Reading a nanobody interface on a DUF971 family protein

The target is a DUF971 family protein from Candidatus Kryptonia, and its sequence, possibly one domain of the whole, is: MLCPTKIERVNDKLKFTWNDGYESVLSLKFLRDNCPCAVCSAERDESSLIKLPVSGQYEIKEINLVGNYGIQITWGDGHNTGIYDFEYLRNLKEE
The starting binder is a nanobody, numbered sequentially along the chain: QVQLQESGGGSVQAGGSLKLSCAASGRISSLLTIGWFRQAPGQDREFVATINWDGRANYADSVKGRFTISRDNAKNTGYLQMNSLKPEDTAVYYCAALVRLDKEPFELELYWGQGTQVTVSS

Computed backbone of the complex, before any changes:
Amino acid sequence: MLCPTKIERVNDKLKFTWNDGYESVLSLKFLRDNCPCAVCSAERDESSLIKLPVSGQYEIKEINLVGNYGIQITWGDGHNTGIYDFEYLRNLKEE
Amino acid sequence: QVQLQESGGGSVQAGGSLKLSCAASGRISSLLTIGWFRQAPGQDREFVATINWDGRANYADSVKGRFTISRDNAKNTGYLQMNSLKPEDTAVYYCAALVRLDKEPFELELYWGQGTQVTVSS
Repeated sequence: MLCPTKIERVNDKLKFTWNDGYESVLSLKFLRDNCPCAVCSAERDESSLIKLPVSGQYEIKEINLVGNYGIQITWGDGHNTGIYDFEYLRNLKEE
Repeated sequence: QVQLQESGGGSVQAGGSLKLSCAASGRISSLLTIGWFRQAPGQDREFVATINWDGRANYADSVKGRFTISRDNAKNTGYLQMNSLKPEDTAVYYCAALVRLDKEPFELELYWGQGTQVTVSS
């Protein structure tokens, strides 16, 4: 089973070390903009010109392990409805 | 370093109960999540239950109403009370823990126990 063994914050990014030795580095903004919950997913499909910033939306308040082999990130604005399963996290690519 | 010590497995008849324990020791700032996964022979490891530091619990549908996860934050220990056990609950149960090692720098590690056998006979 593929999973991270370590998650580290480096400036505005998270570094994931995986049990196969792979490392991935994803910015907090990218992770939030790619939140997999239904609401966030629907918002990405809508080409909106206006998206009001929310204080703390790119800050991590808490990370929890959840049962679908994934993590739940609670953001500083309280958003926590996305479950980043490990397969999803592994396949995320930032530039 | 962090170590997980699992205990409480064994054999019971269907309808019986067992209580699993998982104690985390070592350099730990916070035990964020503790939980159990299980693996039956020839199957993938499956989620059973997790509990966050604030007591919020999540359960697999197959165990809801029969299993109760709890934690003792003073002891960095999680517990899985398993009631109304069925033969299909037979598996190796693995403790998992998401741990914050230090307040600074921010670093989380995911640890797995070695597993404990639970066998439920008809």
Every structure and every outcome below is computed by a structure prediction model; none has been measured in an experiment.

Start with binder residue Phe106, in CDR3. If we swap in the Phe106Tyr mutant, does the binder hold onto the target any differently?

Prediction: yes, it loses hold, and by a large margin, so Phe106 stays. The old phenylalanine touches target Arg9 and pairs with it backbone to backbone. Tyrosine keeps both and adds Ile60 and Ile63, so its own contacts don't explain the drop. Elsewhere, binder Phe37 and Arg45 lose target Tyr69, and binder Arg56 loses its salt bridge with Glu62, which may contribute.

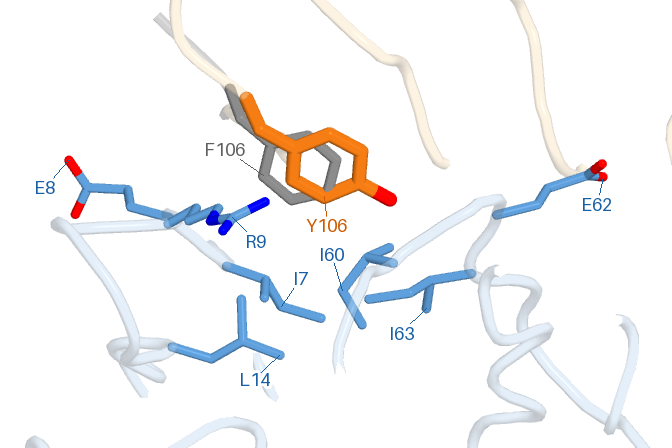
Close-up of Phe106Tyr, with the old side chain in gray, the new one in orange and target residues including Arg9, Ile60 and Ile63 in blue. These views use one predicted model apiece and draw its polar contacts as dashes; the description keeps to bonds found in a majority of the models.

Now move to CDR1, where binder Leu32 sits loosely near target Ile63 and Asn64. Assuming the Leu32Asn mutant were built, would it beat the best design so far at binding the target?

Prediction: most likely, yes, by a clear step, and Asn32 is carried forward. The asparagine side chain hydrogen-bonds to target Glu62 and to the backbone of Ile63, while binder Arg56 gives up its salt bridge with Glu62. A likely reason for the gain is that a smaller, less greasy side chain suits this partly polar spot better than leucine.

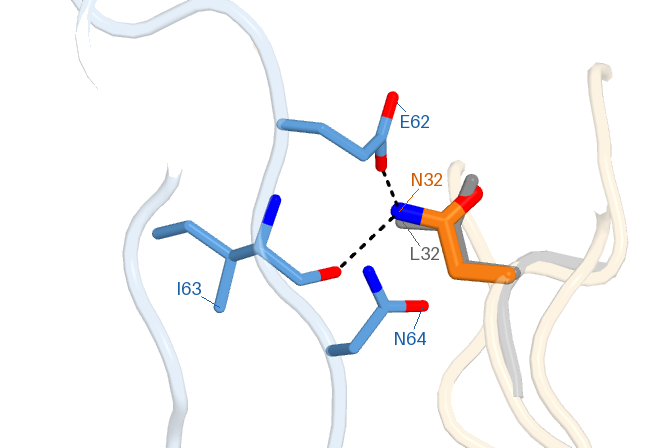
Close-up of Leu32Asn beside target residues Glu62, Ile63 and Asn64.

With Asn32 in place, return to CDR3. Can we order Phe106Leu without worrying about losing binding?

Prediction: yes, binding should improve plainly, and Leu106 joins Asn32 in the best design so far. The backbone pairing with target Arg9 survives. Phenylalanine had been touching target Ile60 and Ile63; leucine touches only Ile60. Fewer contacts can't explain a gain, though leucine is still a greasy partner for isoleucine.

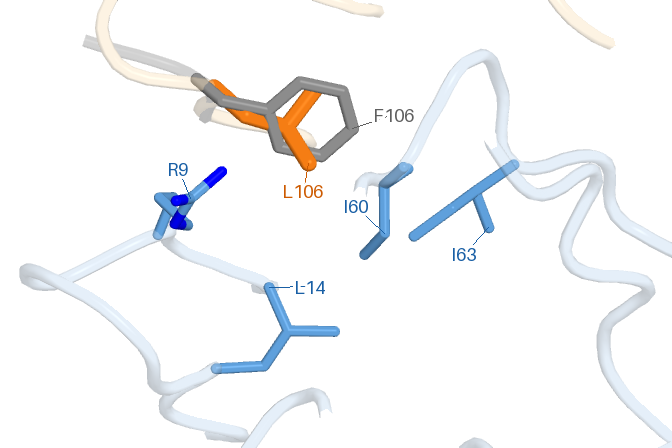
Close-up of Phe106Leu, with target residues Arg9, Leu14, Ile60 and Ile63.

Next come three replacements at once: Ser30Arg in CDR1, with Asp102Ser and Glu107Ile in CDR3. Is this triple mutant likely to strengthen binding?

Prediction: yes, likely, by another clear step, and all three are carried forward. Ser30 had no steady target contact, whereas Arg30 forms a salt bridge with target Glu62. Residue 102 has no steady contact before or after. Glu107 had a salt bridge with target Lys6 but also sat near the like-charged Glu8; Ile107 rests only loosely by Lys6 and Ile7. The new salt bridge and the relief of that repulsion may both help, but the trio doesn't separate them.

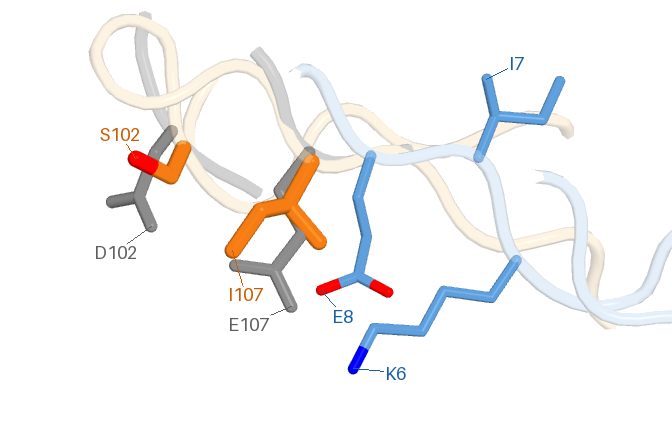
Close-up of Glu107Ile and Asp102Ser, with target residues Lys6, Ile7 and Glu8.

What does that arginine contribute by itself? If we swap in the Arg30His mutant, does the binder hold onto the target any differently?

Prediction: yes, it loses some hold, so Arg30 stays. Histidine leaves only a faint contact with target Glu62 where the salt bridge had been. It usually carries less positive charge than arginine, which may make it a poorer partner for an acid. Binder Phe37 and Arg45 also lose their contacts with target Tyr69.

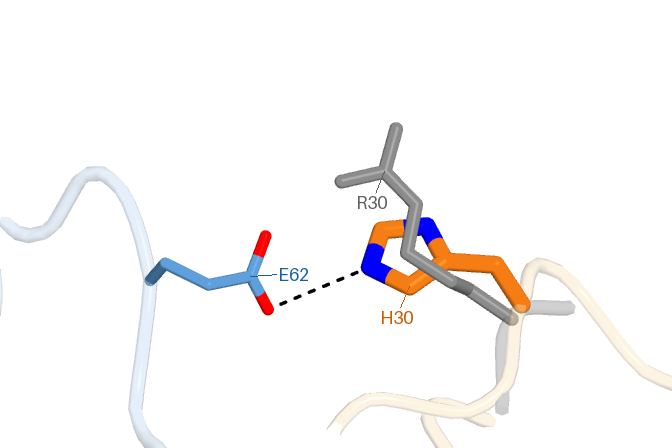
Close-up of Arg30His facing target Glu62.

Consider another CDR3 trio: Ala96Thr, Leu106Ile and Leu110Pro. Assuming this mutant were built, would it beat the best design so far at binding the target?

Prediction: probably not; it would fall far short, and none of the three is kept. Ala96 had only grazed target Leu65, and Thr96 has no steady contact. Ile106 keeps the backbone pairing with Arg9 but trades Ile60 for Arg9's side. Pro110 loses target Cys3, Leu65 and the backbone hydrogen bond with Thr5. That last change looks the most disruptive, though the trio can't prove it.

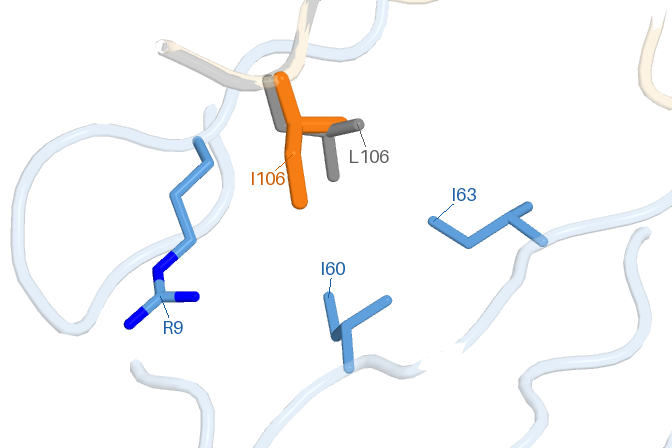
Close-up of Leu106Ile, with target residues Arg9, Ile60 and Ile63.

Binder Thr33, in CDR1, hydrogen-bonds through its side chain to target Asn64 and to the backbone of Leu65. Can we order Thr33Asn without worrying about losing binding?

Prediction: yes, binding should hold steady, though with no gain Thr33 stays. Asparagine keeps both hydrogen bonds and the contact with Leu65, and adds contact with Asn64. Both side chains are small and polar, which probably explains why they are interchangeable here.

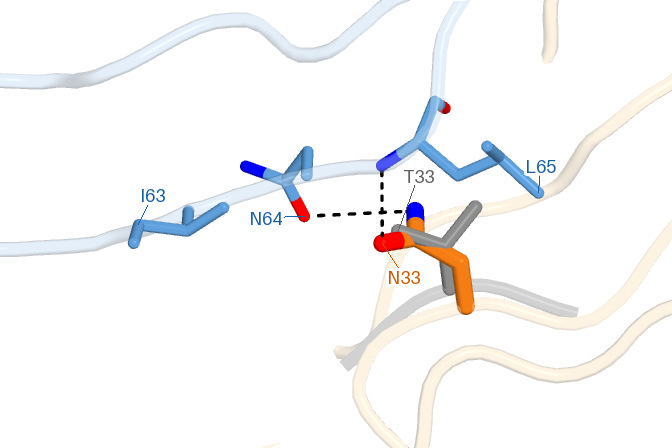
Close-up of Thr33Asn, with target residues Ile63, Asn64 and Leu65.

What if position 106 had no side chain to speak of? Is Leu106Gly likely to strengthen binding?

Prediction: no, it probably weakens it severely, so Leu106 stays. Glycine still pairs with the backbone of target Arg9, but the contact with Ile60 is gone. The backbone bond alone seems not to be enough; a greasy side chain probably matters here.

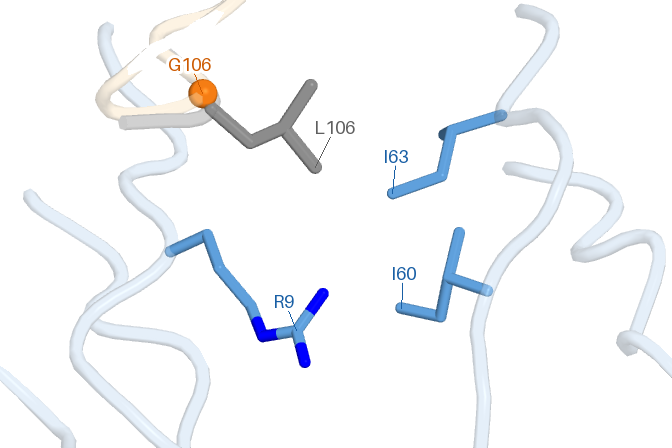
Close-up of Leu106Gly, with target residues Arg9, Ile60 and Ile63.

Then try the opposite extreme at the same place. If we swap in the Leu106Trp mutant, does the binder hold onto the target any differently?

Prediction: not really; it comes out about the same, and Leu106 stays. Tryptophan keeps the backbone pairing and touches target Arg9, Leu14, Ile60 and Ile63, while binder Arg100 gains a salt bridge with Glu62. The position evidently tolerates a large, greasy ring, but the contacts don't show why so many additions bring no gain.

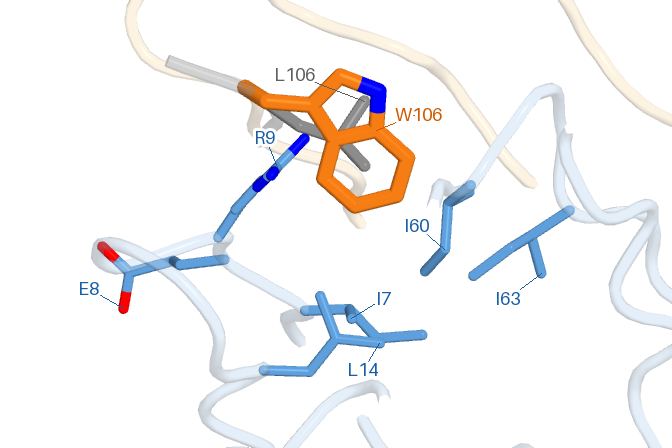
Close-up of Leu106Trp, with target residues including Arg9, Leu14, Ile60 and Ile63.

Now for a trio spanning two loops: Arg30Tyr in CDR1, with Glu109Leu and Leu110His in CDR3. Assuming this mutant were built, would it beat the best design so far at binding the target?

Prediction: probably not; it would fall far short, and the three are dropped. Tyr30 replaces the salt bridge to target Glu62 with a hydrogen bond. Leu109 still touches Lys6 but, being uncharged, loses the salt bridge Glu109 made. His110 keeps the backbone bond with Thr5 and the contact with Leu65, but loses Cys3. Any of these losses could matter, and the trio doesn't rank them.

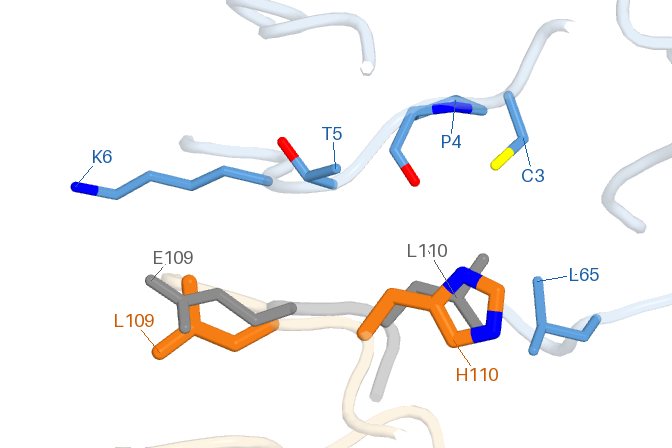
Close-up of Leu110His and Glu109Leu, with target residues Cys3, Pro4, Thr5, Lys6 and Leu65.

Position 110 deserves a test of its own. Can we order Leu110Ser without worrying about losing binding?

Prediction: no, binding likely drops, so Leu110 stays. Serine keeps the backbone hydrogen bond with target Thr5 but no longer touches Cys3 or Leu65. A small polar side chain is probably a poor substitute for leucine against these neighbors. The contacts of binder Phe37 and Arg45 with Tyr69 disappear too.

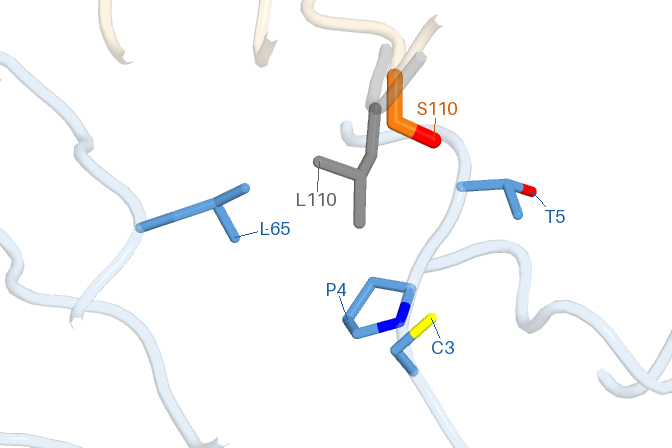
Close-up of Leu110Ser, with target residues Cys3, Pro4, Thr5 and Leu65.

Over in CDR2, binder Asn52 rests against target Asn64. Is Asn52Pro likely to strengthen binding?

Prediction: no, it's probably neutral, and Asn52 stays. Proline makes the same contact with Asn64, while binder Leu110 loses its touch on Leu65. Since Asn52 made no hydrogen bond to the target, little polar bonding was at stake, which may be why the swap costs nothing clear.

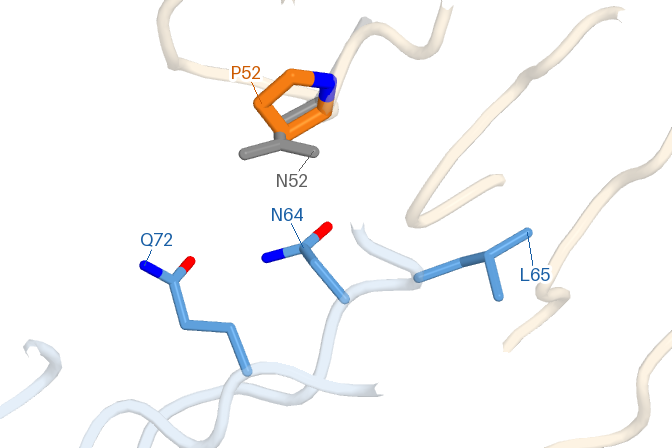
Close-up of Asn52Pro, with target residues Asn64, Leu65 and Gln72.

Would a small side chain do at position 110 if it weren't polar? If we swap in the Leu110Ala mutant, does the binder hold onto the target any differently?

Prediction: yes, it loses hold, and Leu110 stays. Alanine keeps the backbone bond with target Thr5 and touches that residue, but not Cys3 or Leu65. It is nonpolar, so lost size is the likely problem. Once again Phe37 and Arg45 let go of Tyr69.

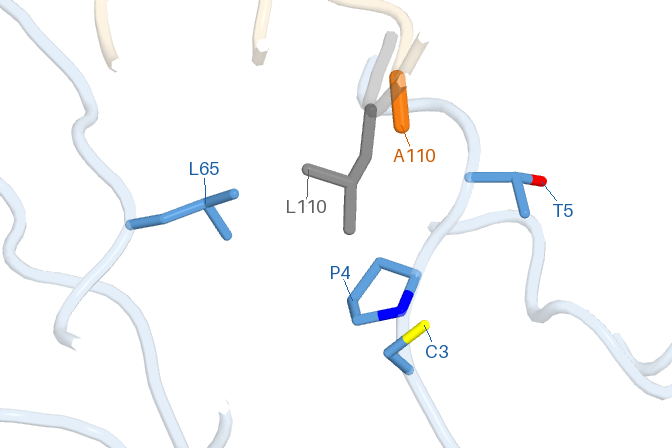
Close-up of Leu110Ala, with target residues Cys3, Pro4, Thr5 and Leu65.

Here are three gentle CDR3 replacements together: Leu98Met, Pro105Val and Leu108Val. Assuming this mutant were built, would it beat the best design so far at binding the target?

Prediction: probably not; they'd be about even, so the originals stay. Met98 keeps target Ile63, Asn64 and Leu65 and adds Ile71. Val105, like Pro105, only grazes Arg9. Val108 keeps the backbone pairing with Ile7 and the contacts with Ile7 and Ile63. Greasy side chains replace greasy ones, which probably explains the small effect.

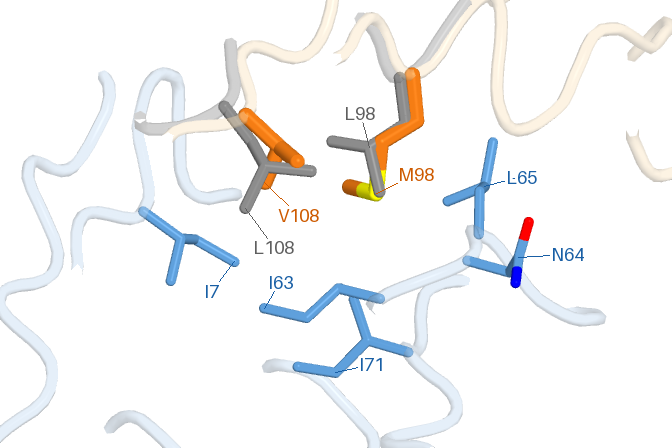
Close-up of Leu98Met and Leu108Val, with target residues Ile7, Ile63, Asn64, Leu65 and Ile71.

Proline at 110 has so far appeared only in company. Can we order Leu110Pro alone without worrying about losing binding?

Prediction: no, binding likely drops, and Leu110 stays. Proline touches target Pro4 and Thr5 but loses Cys3, Leu65 and the backbone hydrogen bond with Thr5. Its ring limits backbone hydrogen bonding, so both the side chain and the backbone probably suffer. Phe37 and Arg45 lose Tyr69 here as well.

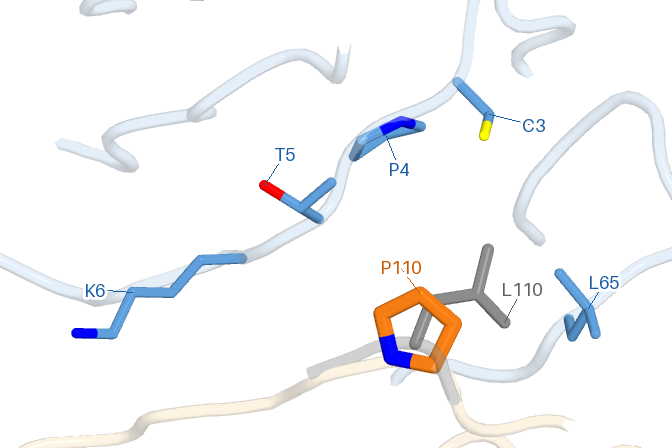
Close-up of Leu110Pro, with target residues Cys3, Pro4, Thr5, Lys6 and Leu65.

Next, one replacement in each CDR: Arg30Thr, Asn52Glu and Leu108Phe. Is this triple mutant likely to strengthen binding?

Prediction: no, it's probably neutral, and none is kept. Thr30 loses the salt bridge with target Glu62. Glu52 still touches Asn64, and Phe108 keeps the backbone pairing with Ile7 and the contacts with Ile7 and Ile63. Binder Arg56 gains a hydrogen bond to Gln72. Gains elsewhere may offset the lost salt bridge, but the trio can't tell us.

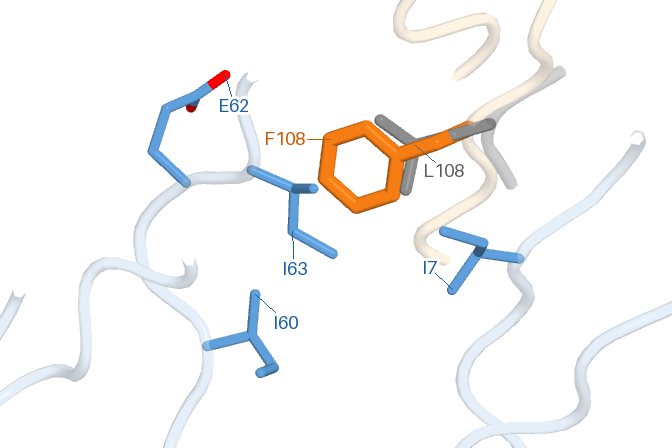
Close-up of Leu108Phe, with target residues Ile7, Ile60, Glu62 and Ile63.

Are the hydrogen bonds of Asn32 essential? If we swap in the Asn32Ala mutant, does the binder hold onto the target any differently?

Prediction: not really; it's about the same, and Asn32 stays. Alanine loses the bonds to target Glu62 and the backbone of Ile63, and Arg30 loses its salt bridge too. The contacts don't explain why so little changes. Perhaps removing the bulky leucine mattered more than adding those bonds.

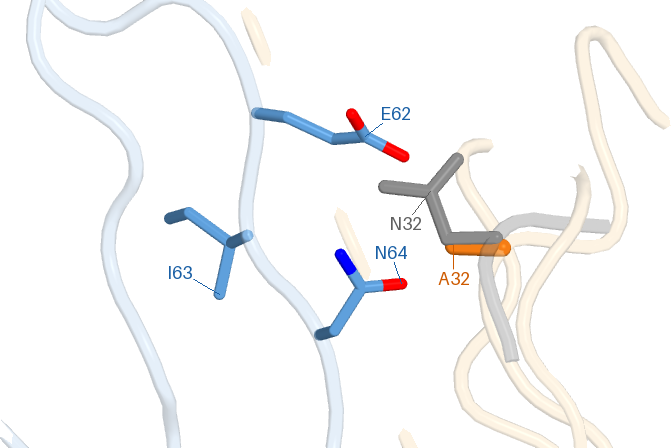
Close-up of Asn32Ala, with target residues Glu62, Ile63 and Asn64.

Another trio: Arg56Leu in CDR2, with Ile107Leu and Leu108Phe in CDR3. Assuming this mutant were built, would it beat the best design so far at binding the target?

Prediction: probably not; they'd be about even, so nothing changes. Residue 56 has no steady target contact either way. Leu107 touches target Lys6 and Glu8 more firmly than Ile107 did, and Phe108 keeps all of Leu108's contacts. The side chains facing the target stay greasy, which fits a level result.

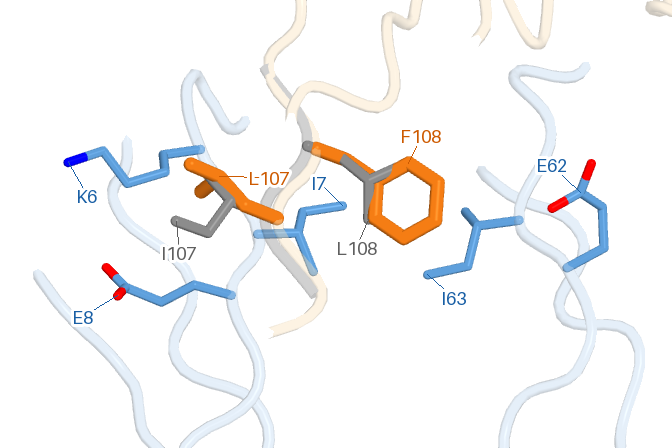
Close-up of Leu108Phe and Ile107Leu, with target residues Lys6, Ile7, Glu8, Glu62 and Ile63.

Take one of those replacements alone. Can we order Ile107Leu without worrying about losing binding?

Prediction: yes, binding should hold steady, but Ile107 stays for want of a gain. Leucine touches target Lys6 a little more firmly. The two side chains are alike in size and greasiness, the likely reason for the tie.

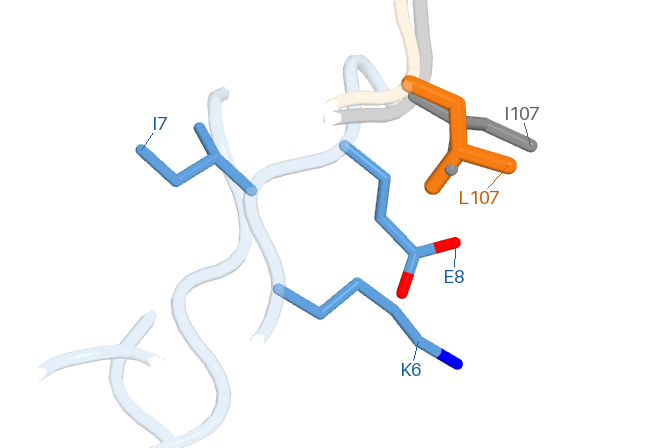
Close-up of Ile107Leu, with target residues Lys6, Ile7 and Glu8.

The overall best design therefore carries Ser30Arg, Leu32Asn, Asp102Ser, Phe106Leu and Glu107Ile, and is predicted to be far better than the start: QVQLQESGGGSVQAGGSLKLSCAASGRISRLNTIGWFRQAPGQDREFVATINWDGRANYADSVKGRFTISRDNAKNTGYLQMNSLKPEDTAVYYCAALVRLSKEPLILELYWGQGTQVTVSS

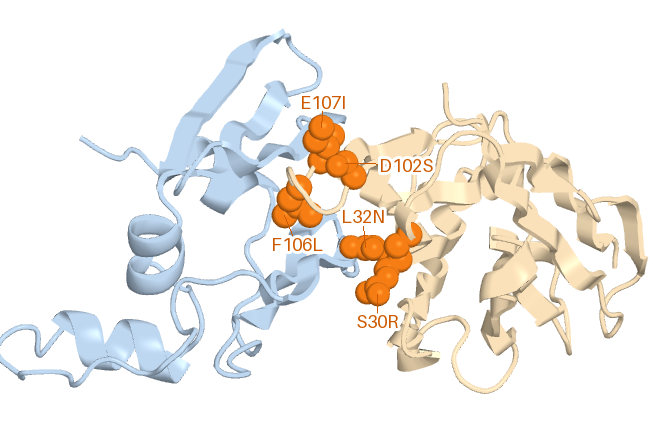
The whole final complex, with the target in pale blue, the binder in pale orange and the side chains that differ from the start as orange spheres.

So what does this target want from a binder? The predictions favor a CDR3 that pairs along the target's Thr5, Ile7 and Arg9 backbone while offering greasy side chains. Position 110 is the most demanding: keep leucine, because serine, alanine and proline each lose ground alone. Position 106 wants a greasy side chain such as leucine or tryptophan; avoid glycine and tyrosine. Position 108 seems to accept leucine, valine or phenylalanine, though the alternatives were tried only in groups. At 107, isoleucine and leucine are equally good, and avoiding an acid near Glu8 is sensible but unproven.

In CDR1, asparagine or alanine is favored over leucine at 32, and threonine or asparagine serves at 33. Arginine at 30 suits Glu62 better than histidine, yet a level result with threonine in a trio leaves its importance uncertain. Glu109 is worth keeping for Lys6, although its loss was never tested alone. In CDR2, position 52 is forgiving.

Lastly, watch Tyr69. Phe37 and Arg45 lose it in every weakened mutant except Leu106Gly, so keeping those framework contacts looks wise, even if their loss may be a symptom rather than a cause.